# Mutational analysis of a 90-residue minibinder against a Streptomyces DUF1684 domain-containing protein

## Starting design

The target is a DUF1684 domain-containing protein from Streptomyces, and the binder is a minibinder of 90 residues. Every pose, contact and change in binding described here is computed, not measured.

Target sequence: MTSTRPPPRGGRFRGIAATPYDPRWSVPGRFTPYDTGRRSVRVPNADGRERGLALGGELAFELDGRAHTLQVGVEDDGSLWAVFADATSGSTSYRFRFLRPAAPDAEGRTTVDLNRALLPPCAFADHFVCPFPPPGNTLGARVEAGERELR

Starting binder sequence: MTELEKKFIDVLKQFGNKKDVLRFLEATLPMLSIFLDSLDEDEADELKEQIDMFRDAIDAFALSDDEELSKQYEEKMAKHQKVILKIIQQ

Folding the sequences together gives this model.
Amino acid sequence: MTSTRPPPRGGRFRGIAATPYDPRWSVPGRFTPYDTGRRSVRVPNADGRERGLALGGELAFELDGRAHTLQVGVEDDGSLWAVFADATSGSTSYRFRFLRPAAPDAEGRTTVDLNRALLPPCAFADHFVCPFPPPGNTLGARVEAGERELR
Amino acid sequence: MTELEKKFIDVLKQFGNKKDVLRFLEATLPMLSIFLDSLDEDEADELKEQIDMFRDAIDAFALSDDEELSKQYEEKMAKHQKVILKIIQQ
Repeated sequence: MTSTRPPPRGGRFRGIAATPYDPRWSVPGRFTPYDTGRRSVRVPNADGRERGLALGGELAFELDGRAHTLQVGVEDDGSLWAVFADATSGSTSYRFRFLRPAAPDAEGRTTVDLNRALLPPCAFADHFVCPFPPPGNTLGARVEAGERELR
Repeated sequence: MTELEKKFIDVLKQFGNKKDVLRFLEATLPMLSIFLDSLDEDEADELKEQIDMFRDAIDAFALSDDEELSKQYEEKMAKHQKVILKIIQQ
């Protein structure tokens, strides 16, 4: 009963491939706001145009003893938002993903939980506008966690 | 219904369940505010208003138990998302 033909297009999504939760992907993070406050960095968007991306600071964390950073935006409620790529991007994960850490405490502490990485809307359809990762947001690790790709 | 509204609705339909739709919206909503800094004051004010209405429609959709009411809120989401994209894509 197996078919070698590709499945019909335009049907329902087969699902989101997500990695099972693994506590090793939930690590402490330290947020440091920029000295000058908010910065705007121009990045390519998925529709082929460049647009500004508002960033508020740097989120530092470790994975397996190696230091990593993400440049992050700060929402009105203090929560953080990042677009990132990693070593799986474009192969076993979509080109980029989003992360939404909780608002840091007064000392800049939060949790970087890569199990909560989200596929962007641009993974599902071409008409959405999504920023690509800014410089510094391509992690030198294979992030085999969170939402990965459409099946 | 406009083409952009139909495209948004079609994406939501392809998930086949409310939980996955809400996860998709969770990824979409926070991203939209990043475009405010690149707009003039009037456009930024309009974008903020539309994002708030989009969020309100999402919250109502999340709380809805009725199929017809859920469909009405999906249509409201699509309307606001269309305006948002037109502002951002200029």

The modelled binder meets the target mainly through helix 1, the loop after it, and helix 2, with the end of helix 4 adding a smaller patch. On helix 1, Phe8 and Val11 pack against the target's Phe128, while Phe15, in the loop, sits against the target's Phe13 and Phe124. Helix 2 crosses the centre of the site. Its Met31 lies among the target's Trp81, Phe98, Pro121, Val129, Cys130 and Pro131, with Pro30, Ile34 and Phe35 close by. Charged pairs frame this greasy core: binder Arg23 with target Glu147, binder Glu26 with target Arg100, and binder Asp37 with target Arg38. At the end of helix 4, the backbones of Ile88, Gln89 and Gln90 hydrogen-bond to the target's Arg51 and Arg49.

Each variant below is compared with the current lead, which at first is this starting design.

## 1. Phe15→Ile and Ala27→Tyr

This variant changes two positions. Phe15 packs on the target's Phe13 and Phe124. Ala27, on helix 2, makes a small contact with the target's Leu118.

With Phe15→Ile and Ala27→Tyr, the predicted association of this binder with the target seems to deteriorate sharply, and the starting design remains the current lead. The model finds no reliable placement for the variant, so no new contacts can be described. Tyr is far bulkier than Ala and may not fit beside Leu118, but the loss of the Phe15 ring could matter as much, and the pair does not separate them.

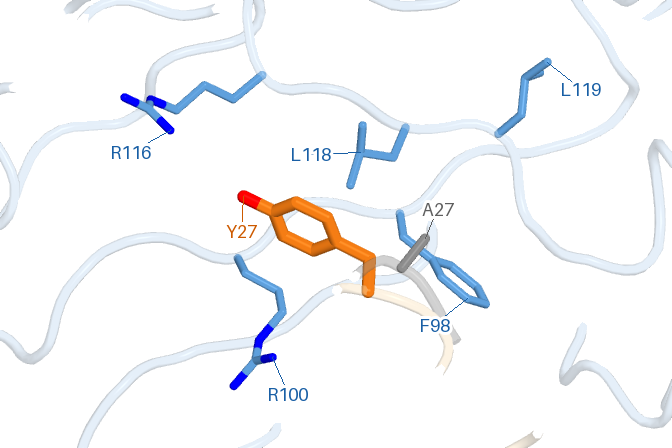
Close-up of Ala27→Tyr, with the old side chain in gray, the new one in orange and target residues Phe98, Arg100, Arg116, Leu118 and Leu119 in blue. Dashes in these pictures mark polar contacts in a single prediction; the text follows the consensus of the predictions, so the two can differ.

## 2. Arg23→Ile

Arg23 sits near the start of helix 2, where it packs on the target's Glu147 and forms a salt bridge with it. Here it becomes Ile, alone.

The Arg23→Ile substitution is predicted to reduce affinity for the target greatly, and the current lead is unchanged. Again the model does not settle on a trustworthy pose. The likely reason is charge: Ile is hydrophobic and cannot pair with the acidic Glu147.

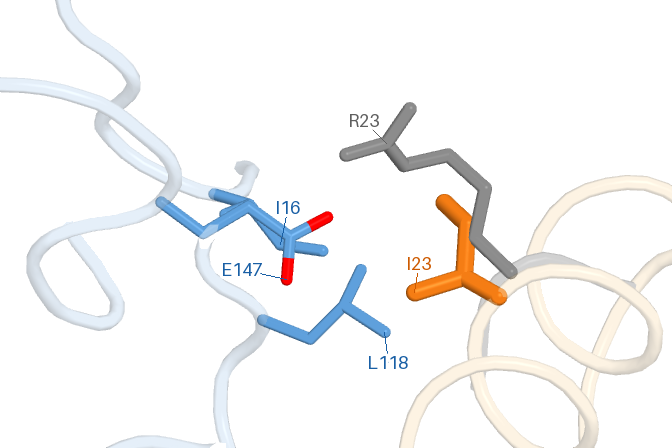
Close-up of Arg23→Ile, laid onto the earlier design's pose, with target residues Ile16, Leu118 and Glu147.

## 3. Met31→Val and Gln89→Tyr

Met31 is the central helix 2 residue, touching six target residues. Gln89, near the end of helix 4, packs on the target's Val129, and its backbone hydrogen-bonds to Arg49.

It seems that Met31→Val with Gln89→Tyr, when placed in the current lead, is unfavorable to predicted binding, so neither mutation is kept. Val31 retains only Trp81 and Phe98 of the six. Tyr89 keeps both earlier contacts and adds a side-chain hydrogen bond to the backbone of the target's His127. Elsewhere, binder Gln14 gains contacts with the target's Gly11 and the backbone of Arg12. The shorter Val probably leaves part of the pocket unfilled, a loss the new contacts do not appear to repay.

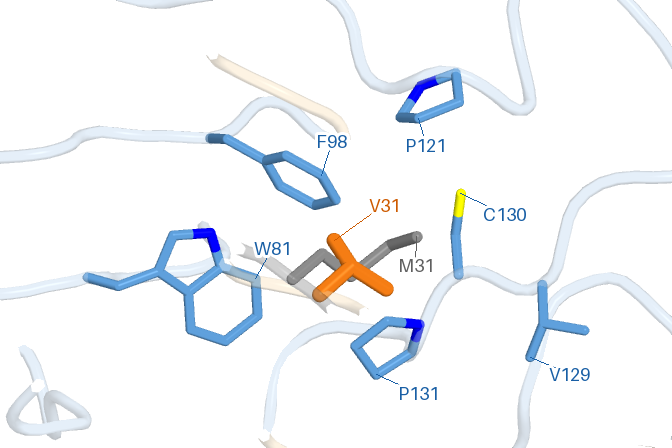
Close-up of Met31→Val, with target residues Trp81, Phe98, Pro121, Val129, Cys130 and Pro131.

## 4. Met31→Asn and Asp37→Ser

Met31 changes again, this time to a polar residue. Asp37, further along helix 2, forms a salt bridge with the target's Arg38 and packs on Ala54; it becomes Ser.

If Met31→Asn and Asp37→Ser are made, predicted binding to the target is likely to be comparable, and the current lead stays as it was. Asn31 packs on Phe98 and Cys130, and its side chain hydrogen-bonds to the backbone of Val129. Ser37 has only marginal contact with Arg38 and Ala54, and binder Thr28 loses its packing on the target's Pro121. The new hydrogen bond may offset the lost salt bridge and packing, though the two mutations are not tested apart.

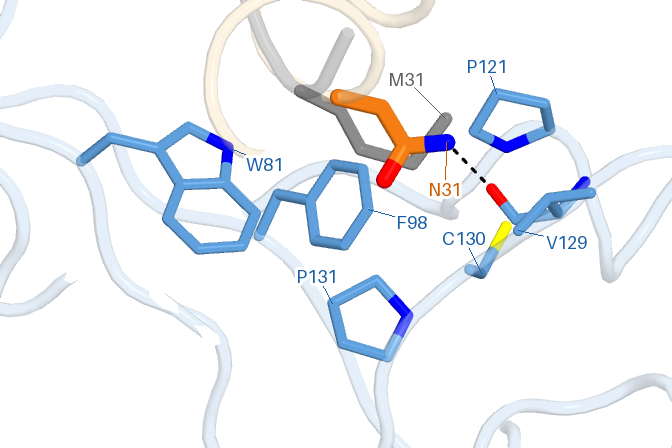
Close-up of Met31→Asn, with target residues Trp81, Phe98, Pro121, Val129, Cys130 and Pro131.

## 5. Gly16→Asp and Arg23→Leu

Gly16 lies in the loop between helices 1 and 2 and has no lasting contact with the target. Arg23, paired with the target's Glu147, now becomes Leu.

With Gly16→Asp and Arg23→Leu, the predicted association of this binder with the target seems to deteriorate badly, and neither mutation is carried forward. No dependable pose emerges. Leu, like Ile in the earlier single mutation, cannot form a salt bridge with Glu147, so position 23 is the natural suspect; what Asp16 contributes remains unresolved.

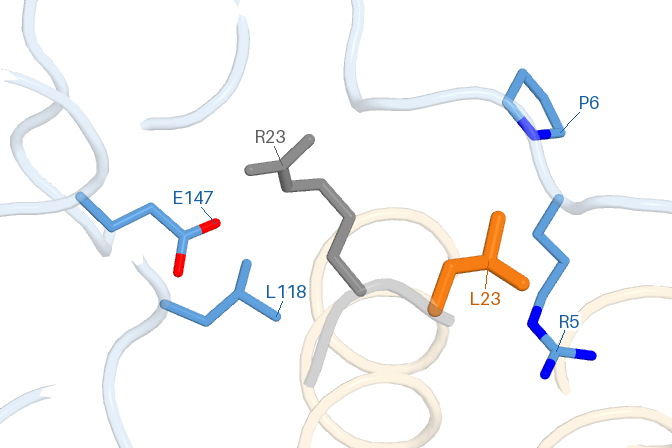
Close-up of Arg23→Leu, with target residues Arg5, Pro6, Leu118 and Glu147.

## 6. Glu26→Asp and Ala27→Met

These neighbours on helix 2 both touch the target's Leu118. Glu26 also forms a salt bridge with Arg100.

The Glu26→Asp and Ala27→Met substitutions together are predicted to reduce affinity for the target, and the current lead holds. Asp26 has no stable contact left, while Met27 still packs on Leu118. Binder Gln14 gains packing on the target's Gly11, and binder Arg23 loses its packing on Glu147. Asp carries the same charge as Glu on a shorter side chain, so it may simply fall short of Arg100.

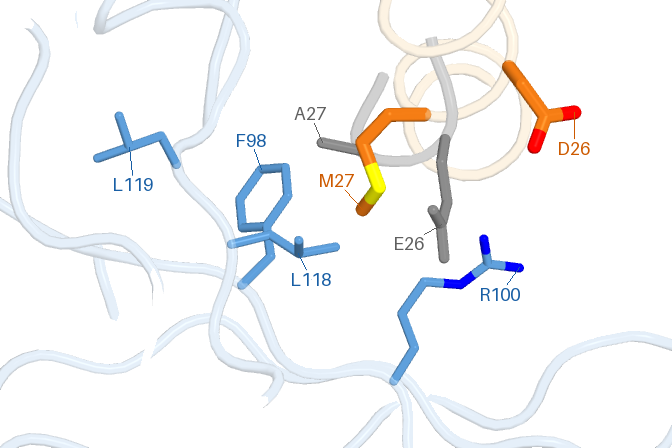
Close-up of Ala27→Met and Glu26→Asp, with target residues Phe98, Arg100, Leu118 and Leu119.

## 7. Phe15→Trp

Phe15, the loop residue between the target's Phe13 and Phe124, is changed alone, and to another aromatic residue.

It seems that Phe15→Trp, when placed in the current lead, is strongly unfavorable to predicted binding, and Phe15 stays. The model again yields no pose worth interpreting. Trp preserves aromatic character but is larger than Phe, so a limit on size is the plausible explanation.

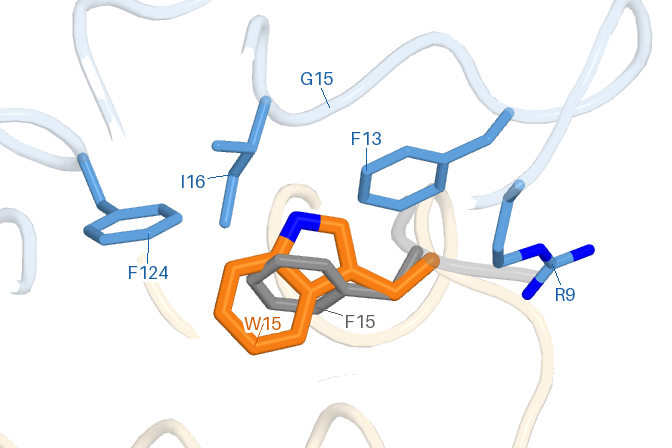
Close-up of Phe15→Trp, with target residues Arg9, Phe13, Gly15, Ile16 and Phe124.

## 8. Phe8→Asn

Phe8, on helix 1, packs on the target's Phe128. This single mutation replaces its ring with a small polar side chain.

If Phe8→Asn is made, predicted binding to the target is likely to be better, and the variant becomes the current lead. Asn8 forms a hydrogen bond with the target's His127. Around it, binder Leu4 now packs on His127, the side chain of Gln89 hydrogen-bonds to the His127 backbone, and Leu85 packs on Phe128 instead of Val129. A polar residue may suit His127 better than Phe did, while Leu85 takes over some of the contact with Phe128.

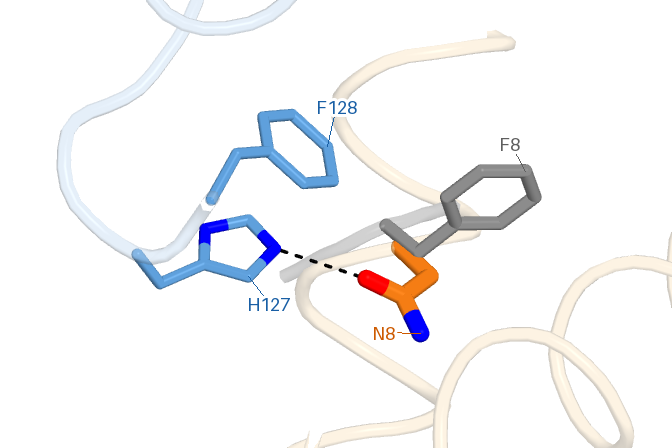
Close-up of Phe8→Asn, with target residues His127 and Phe128.

## 9. Ala27→Ile and Met31→Phe

Both positions are on helix 2, in the lead that now carries Asn8. Ala27 packs on the target's Leu118, and Met31 still touches its six central neighbours.

With Ala27→Ile and Met31→Phe, the predicted association of this binder with the target seems to deteriorate severely, and both mutations are dropped. The model gives no pose that can be relied on. Both new side chains are bulkier than the ones they replace, so crowding is a reasonable inference, but it cannot be assigned to one position.

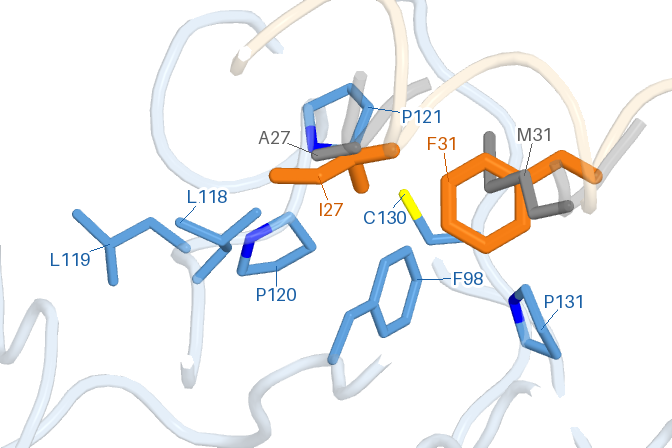
Close-up of Met31→Phe and Ala27→Ile, with target residues Phe98, Leu118, Leu119, Pro120, Pro121, Cys130 and Pro131.

## 10. Arg23→Lys and Pro30→Leu

In the current lead, Arg23 packs on the target's Leu118 and Glu147 and keeps its salt bridge with Glu147. Pro30, on helix 2, packs on Trp81 and Arg100.

The Arg23→Lys and Pro30→Leu substitutions together are predicted to enhance affinity for the target, and both enter the current lead. Lys23 retains the salt bridge and the packing on Glu147. Leu30 keeps Trp81 and Arg100 and adds Phe98. Binder Asp20 now touches the target's Ile16, Phe35 reaches Asn45, and the backbones of binder Gln14 and target Phe13 hydrogen-bond. In exchange, the salt bridge from Glu26 to Arg100 disappears, as does packing by Thr28 on Pro121 and by Met31 on Trp81. Leu's additional hydrophobic contact is a plausible source of the gain, though the mutations are not separated.

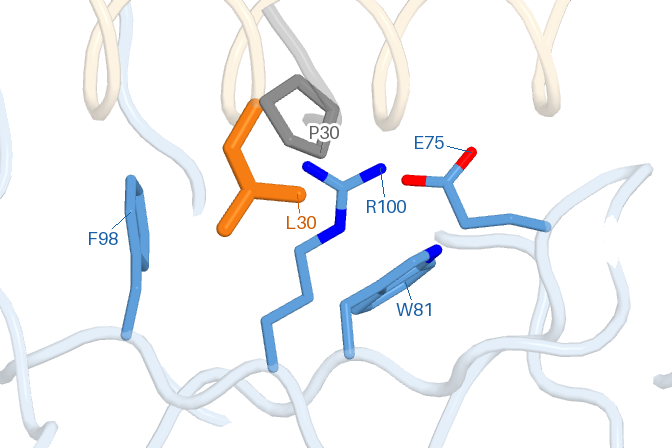
Close-up of Pro30→Leu, with target residues Glu75, Trp81, Phe98 and Arg100.

## 11. Leu30→Arg and Gln90→Ser

Leu30 packs on the target's Trp81, Phe98 and Arg100. Gln90, just past helix 4, hydrogen-bonds to Arg49 through its backbone.

It seems that Leu30→Arg with Gln90→Ser, when placed in the current lead, is unfavorable to predicted binding, so Leu30 and Gln90 remain. Arg30 packs only on Arg100, and Ser90 has little contact left with Arg49. Two positive charges close together should repel, which probably counts against Arg30.

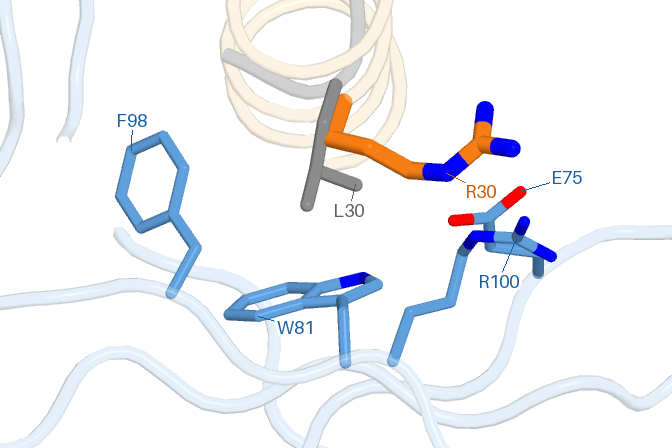
Close-up of Leu30→Arg, with target residues Glu75, Trp81, Phe98 and Arg100.

## 12. Gly16→Glu and Met31→Asn

Gly16, in the loop, has no lasting contact with the target. Met31 now packs on Phe98, Pro121 and Cys130, and Asn is placed there once more.

If Gly16→Glu and Met31→Asn are made, predicted binding to the target is likely to be better, and both mutations join the current lead. Asn31 keeps all three packing contacts and adds a side-chain hydrogen bond to the backbone of Val129. Glu16 only grazes the target's Phe13 and Arg14. Binder Val11 gains packing on Phe13, while Ser38 loses a hydrogen bond to the Gly52 backbone. The bond from Asn31 is the clearest gain, but a contribution from Glu16 cannot be excluded.

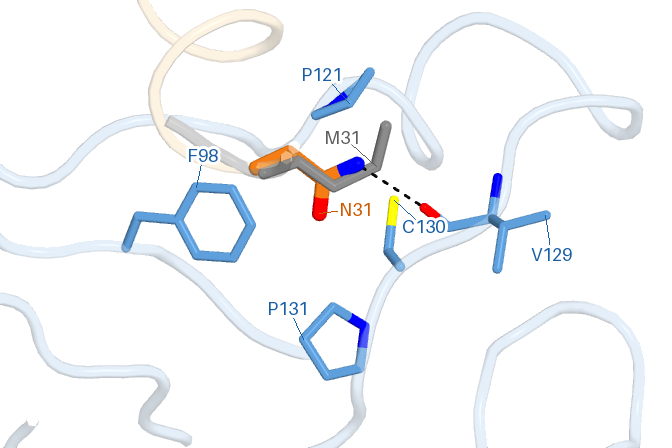
Close-up of Met31→Asn, with target residues Phe98, Pro121, Val129, Cys130 and Pro131.

## 13. Phe35→Leu and Gln89→Leu

Phe35, on helix 2, packs on the target's Asn45, Arg51, Val129, Cys130 and Pro131. Gln89 packs on Val129 and hydrogen-bonds to Arg49 through its backbone.

With Phe35→Leu and Gln89→Leu, the predicted association of this binder with the target seems to hold, and the current lead is retained. Leu35 and Leu89 each touch only Val129. The backbone hydrogen bonds of residues 88 and 89 to Arg51 and Arg49 are lost, as is Val11's packing on Phe13. So many losses would suggest a weaker variant; the contacts do not explain the level result.

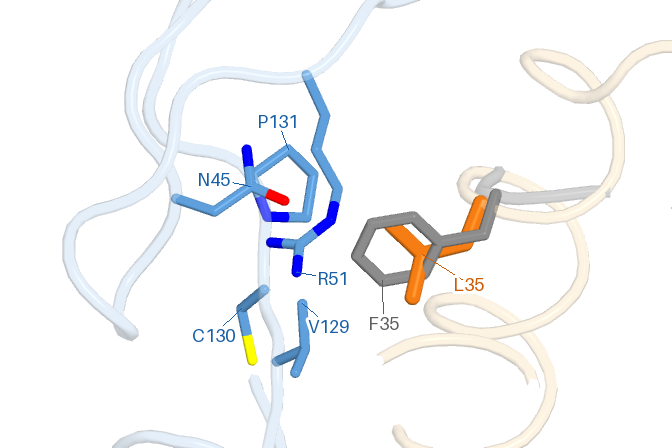
Close-up of Phe35→Leu, with target residues Asn45, Arg51, Val129, Cys130 and Pro131.

## 14. Gln14→Ala and Gln81→His

Gln14, on helix 1, packs on the target's Arg12 and Phe13. Its side chain hydrogen-bonds to the Arg12 backbone, and its own backbone bonds to that of Phe13. Gln81, on helix 4, makes only fleeting contact with Phe128.

The Gln14→Ala and Gln81→His substitutions together are predicted to be neutral with respect to affinity for the target, and the current lead does not change. Ala14 keeps the backbone bond and the packing on Phe13 but loses its contacts with Arg12. His81 now packs on Phe128, and this aromatic contact may compensate.

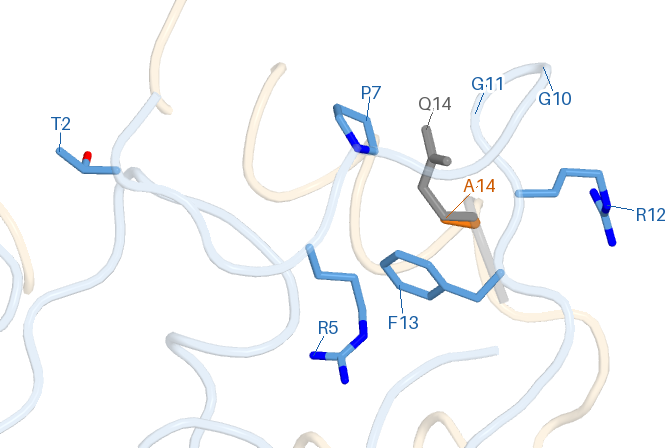
Close-up of Gln14→Ala, with target residues Thr2, Arg5, Pro7, Gly10, Gly11, Arg12 and Phe13.

## 15. Gln81→His and Gln89→Met

His81 is tried again, now beside a change at Gln89, which packs on the target's Val129 and bonds to Arg49 through its backbone.

It seems that Gln81→His with Gln89→Met, when placed in the current lead, is inconsequential for predicted binding, and neither is adopted. His81 packs on Phe128 as before, and Met89 keeps both of the contacts Gln89 made. With so little lost at position 89, a level result is unsurprising.

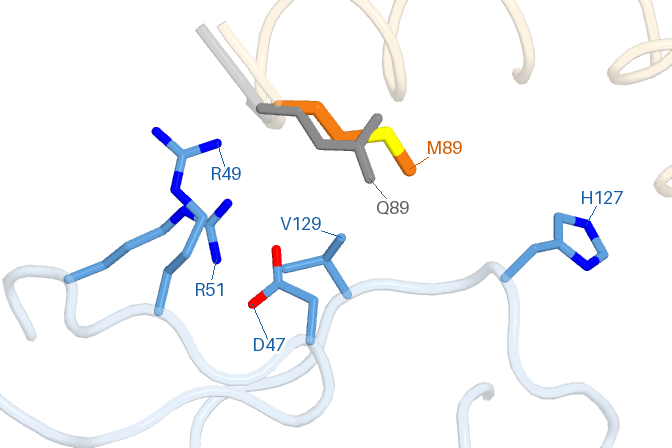
Close-up of Gln89→Met, with target residues Asp47, Arg49, Arg51, His127 and Val129.

## 16. Gln14→Ala and Asn17→Lys

Gln14 has the contacts with the target's Arg12 and Phe13 described above. Asn17, in the loop, has no lasting contact.

If Gln14→Ala and Asn17→Lys are made, predicted binding to the target is likely to be much poorer, and the current lead stands. The binder shifts in its modelled pose, and neither Ala14 nor Lys17 holds a stable contact. Packing by Val11 on Phe13, Asp20 on Ile16 and Glu26 on Leu118 is also lost. Since Gln14→Ala was tolerated alongside His81, suspicion falls on Lys17, but the contacts do not show why it would be harmful.

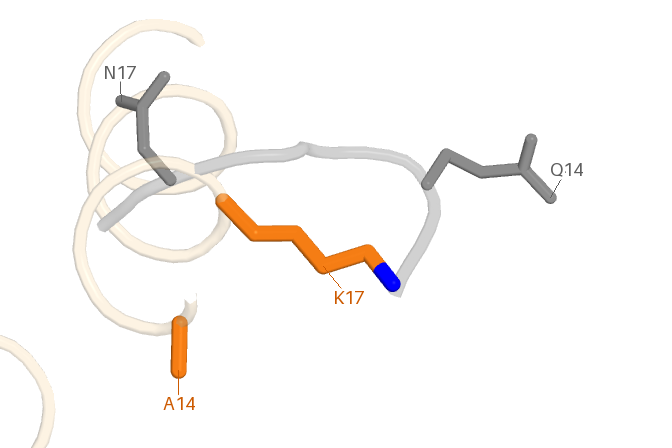
Close-up of Gln14→Ala and Asn17→Lys, with the old binder laid onto the new pose and no target residue close enough to be drawn.

## Final design

The best design overall is the lead established by Gly16→Glu and Met31→Asn. It differs from the start by Phe8→Asn, Gly16→Glu, Arg23→Lys, Pro30→Leu and Met31→Asn, and its predicted binding is far better than that of the starting design.

Final binder sequence: MTELEKKNIDVLKQFENKKDVLKFLEATLLNLSIFLDSLDEDEADELKEQIDMFRDAIDAFALSDDEELSKQYEEKMAKHQKVILKIIQQ

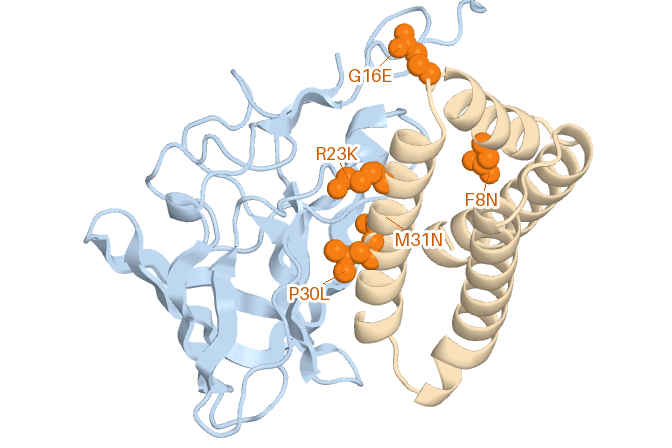
The whole final complex, with the target in pale blue, the binder in pale orange and the side chains that differ from the start as orange spheres.

## What this target wants from a binder

The predictions favor a binder whose helix 2 lies across the target's hydrophobic centre, with a positive charge at one end. Position 23 needs that charge to meet Glu147: Lys serves in the final design, whereas Ile alone, and Leu in a pair, coincide with large predicted losses. Position 15 favors Phe against Phe13 and Phe124; the larger Trp fails alone, and Ile fails in a pair.

Position 30 suits a hydrophobic side chain such as Leu beside Trp81 and Phe98, and a positive charge near Arg100 is best avoided. At position 31, Asn combines packing with a hydrogen bond to the Val129 backbone; it appears in one level and one improved pair, while Val and Phe appear only in poorer ones. Position 27 seems to want something small, since Tyr, Met and Ile all occur in losing pairs, though none was tested alone. At position 8, Asn opposite His127 is favored over Phe, and this is the clearest single gain.

Positions 35, 81 and 89 look more forgiving, judging by paired changes with level outcomes. Loop position 16 accepts Glu in a winning pair, with its own effect unknown, and Lys at position 17 is best treated with caution.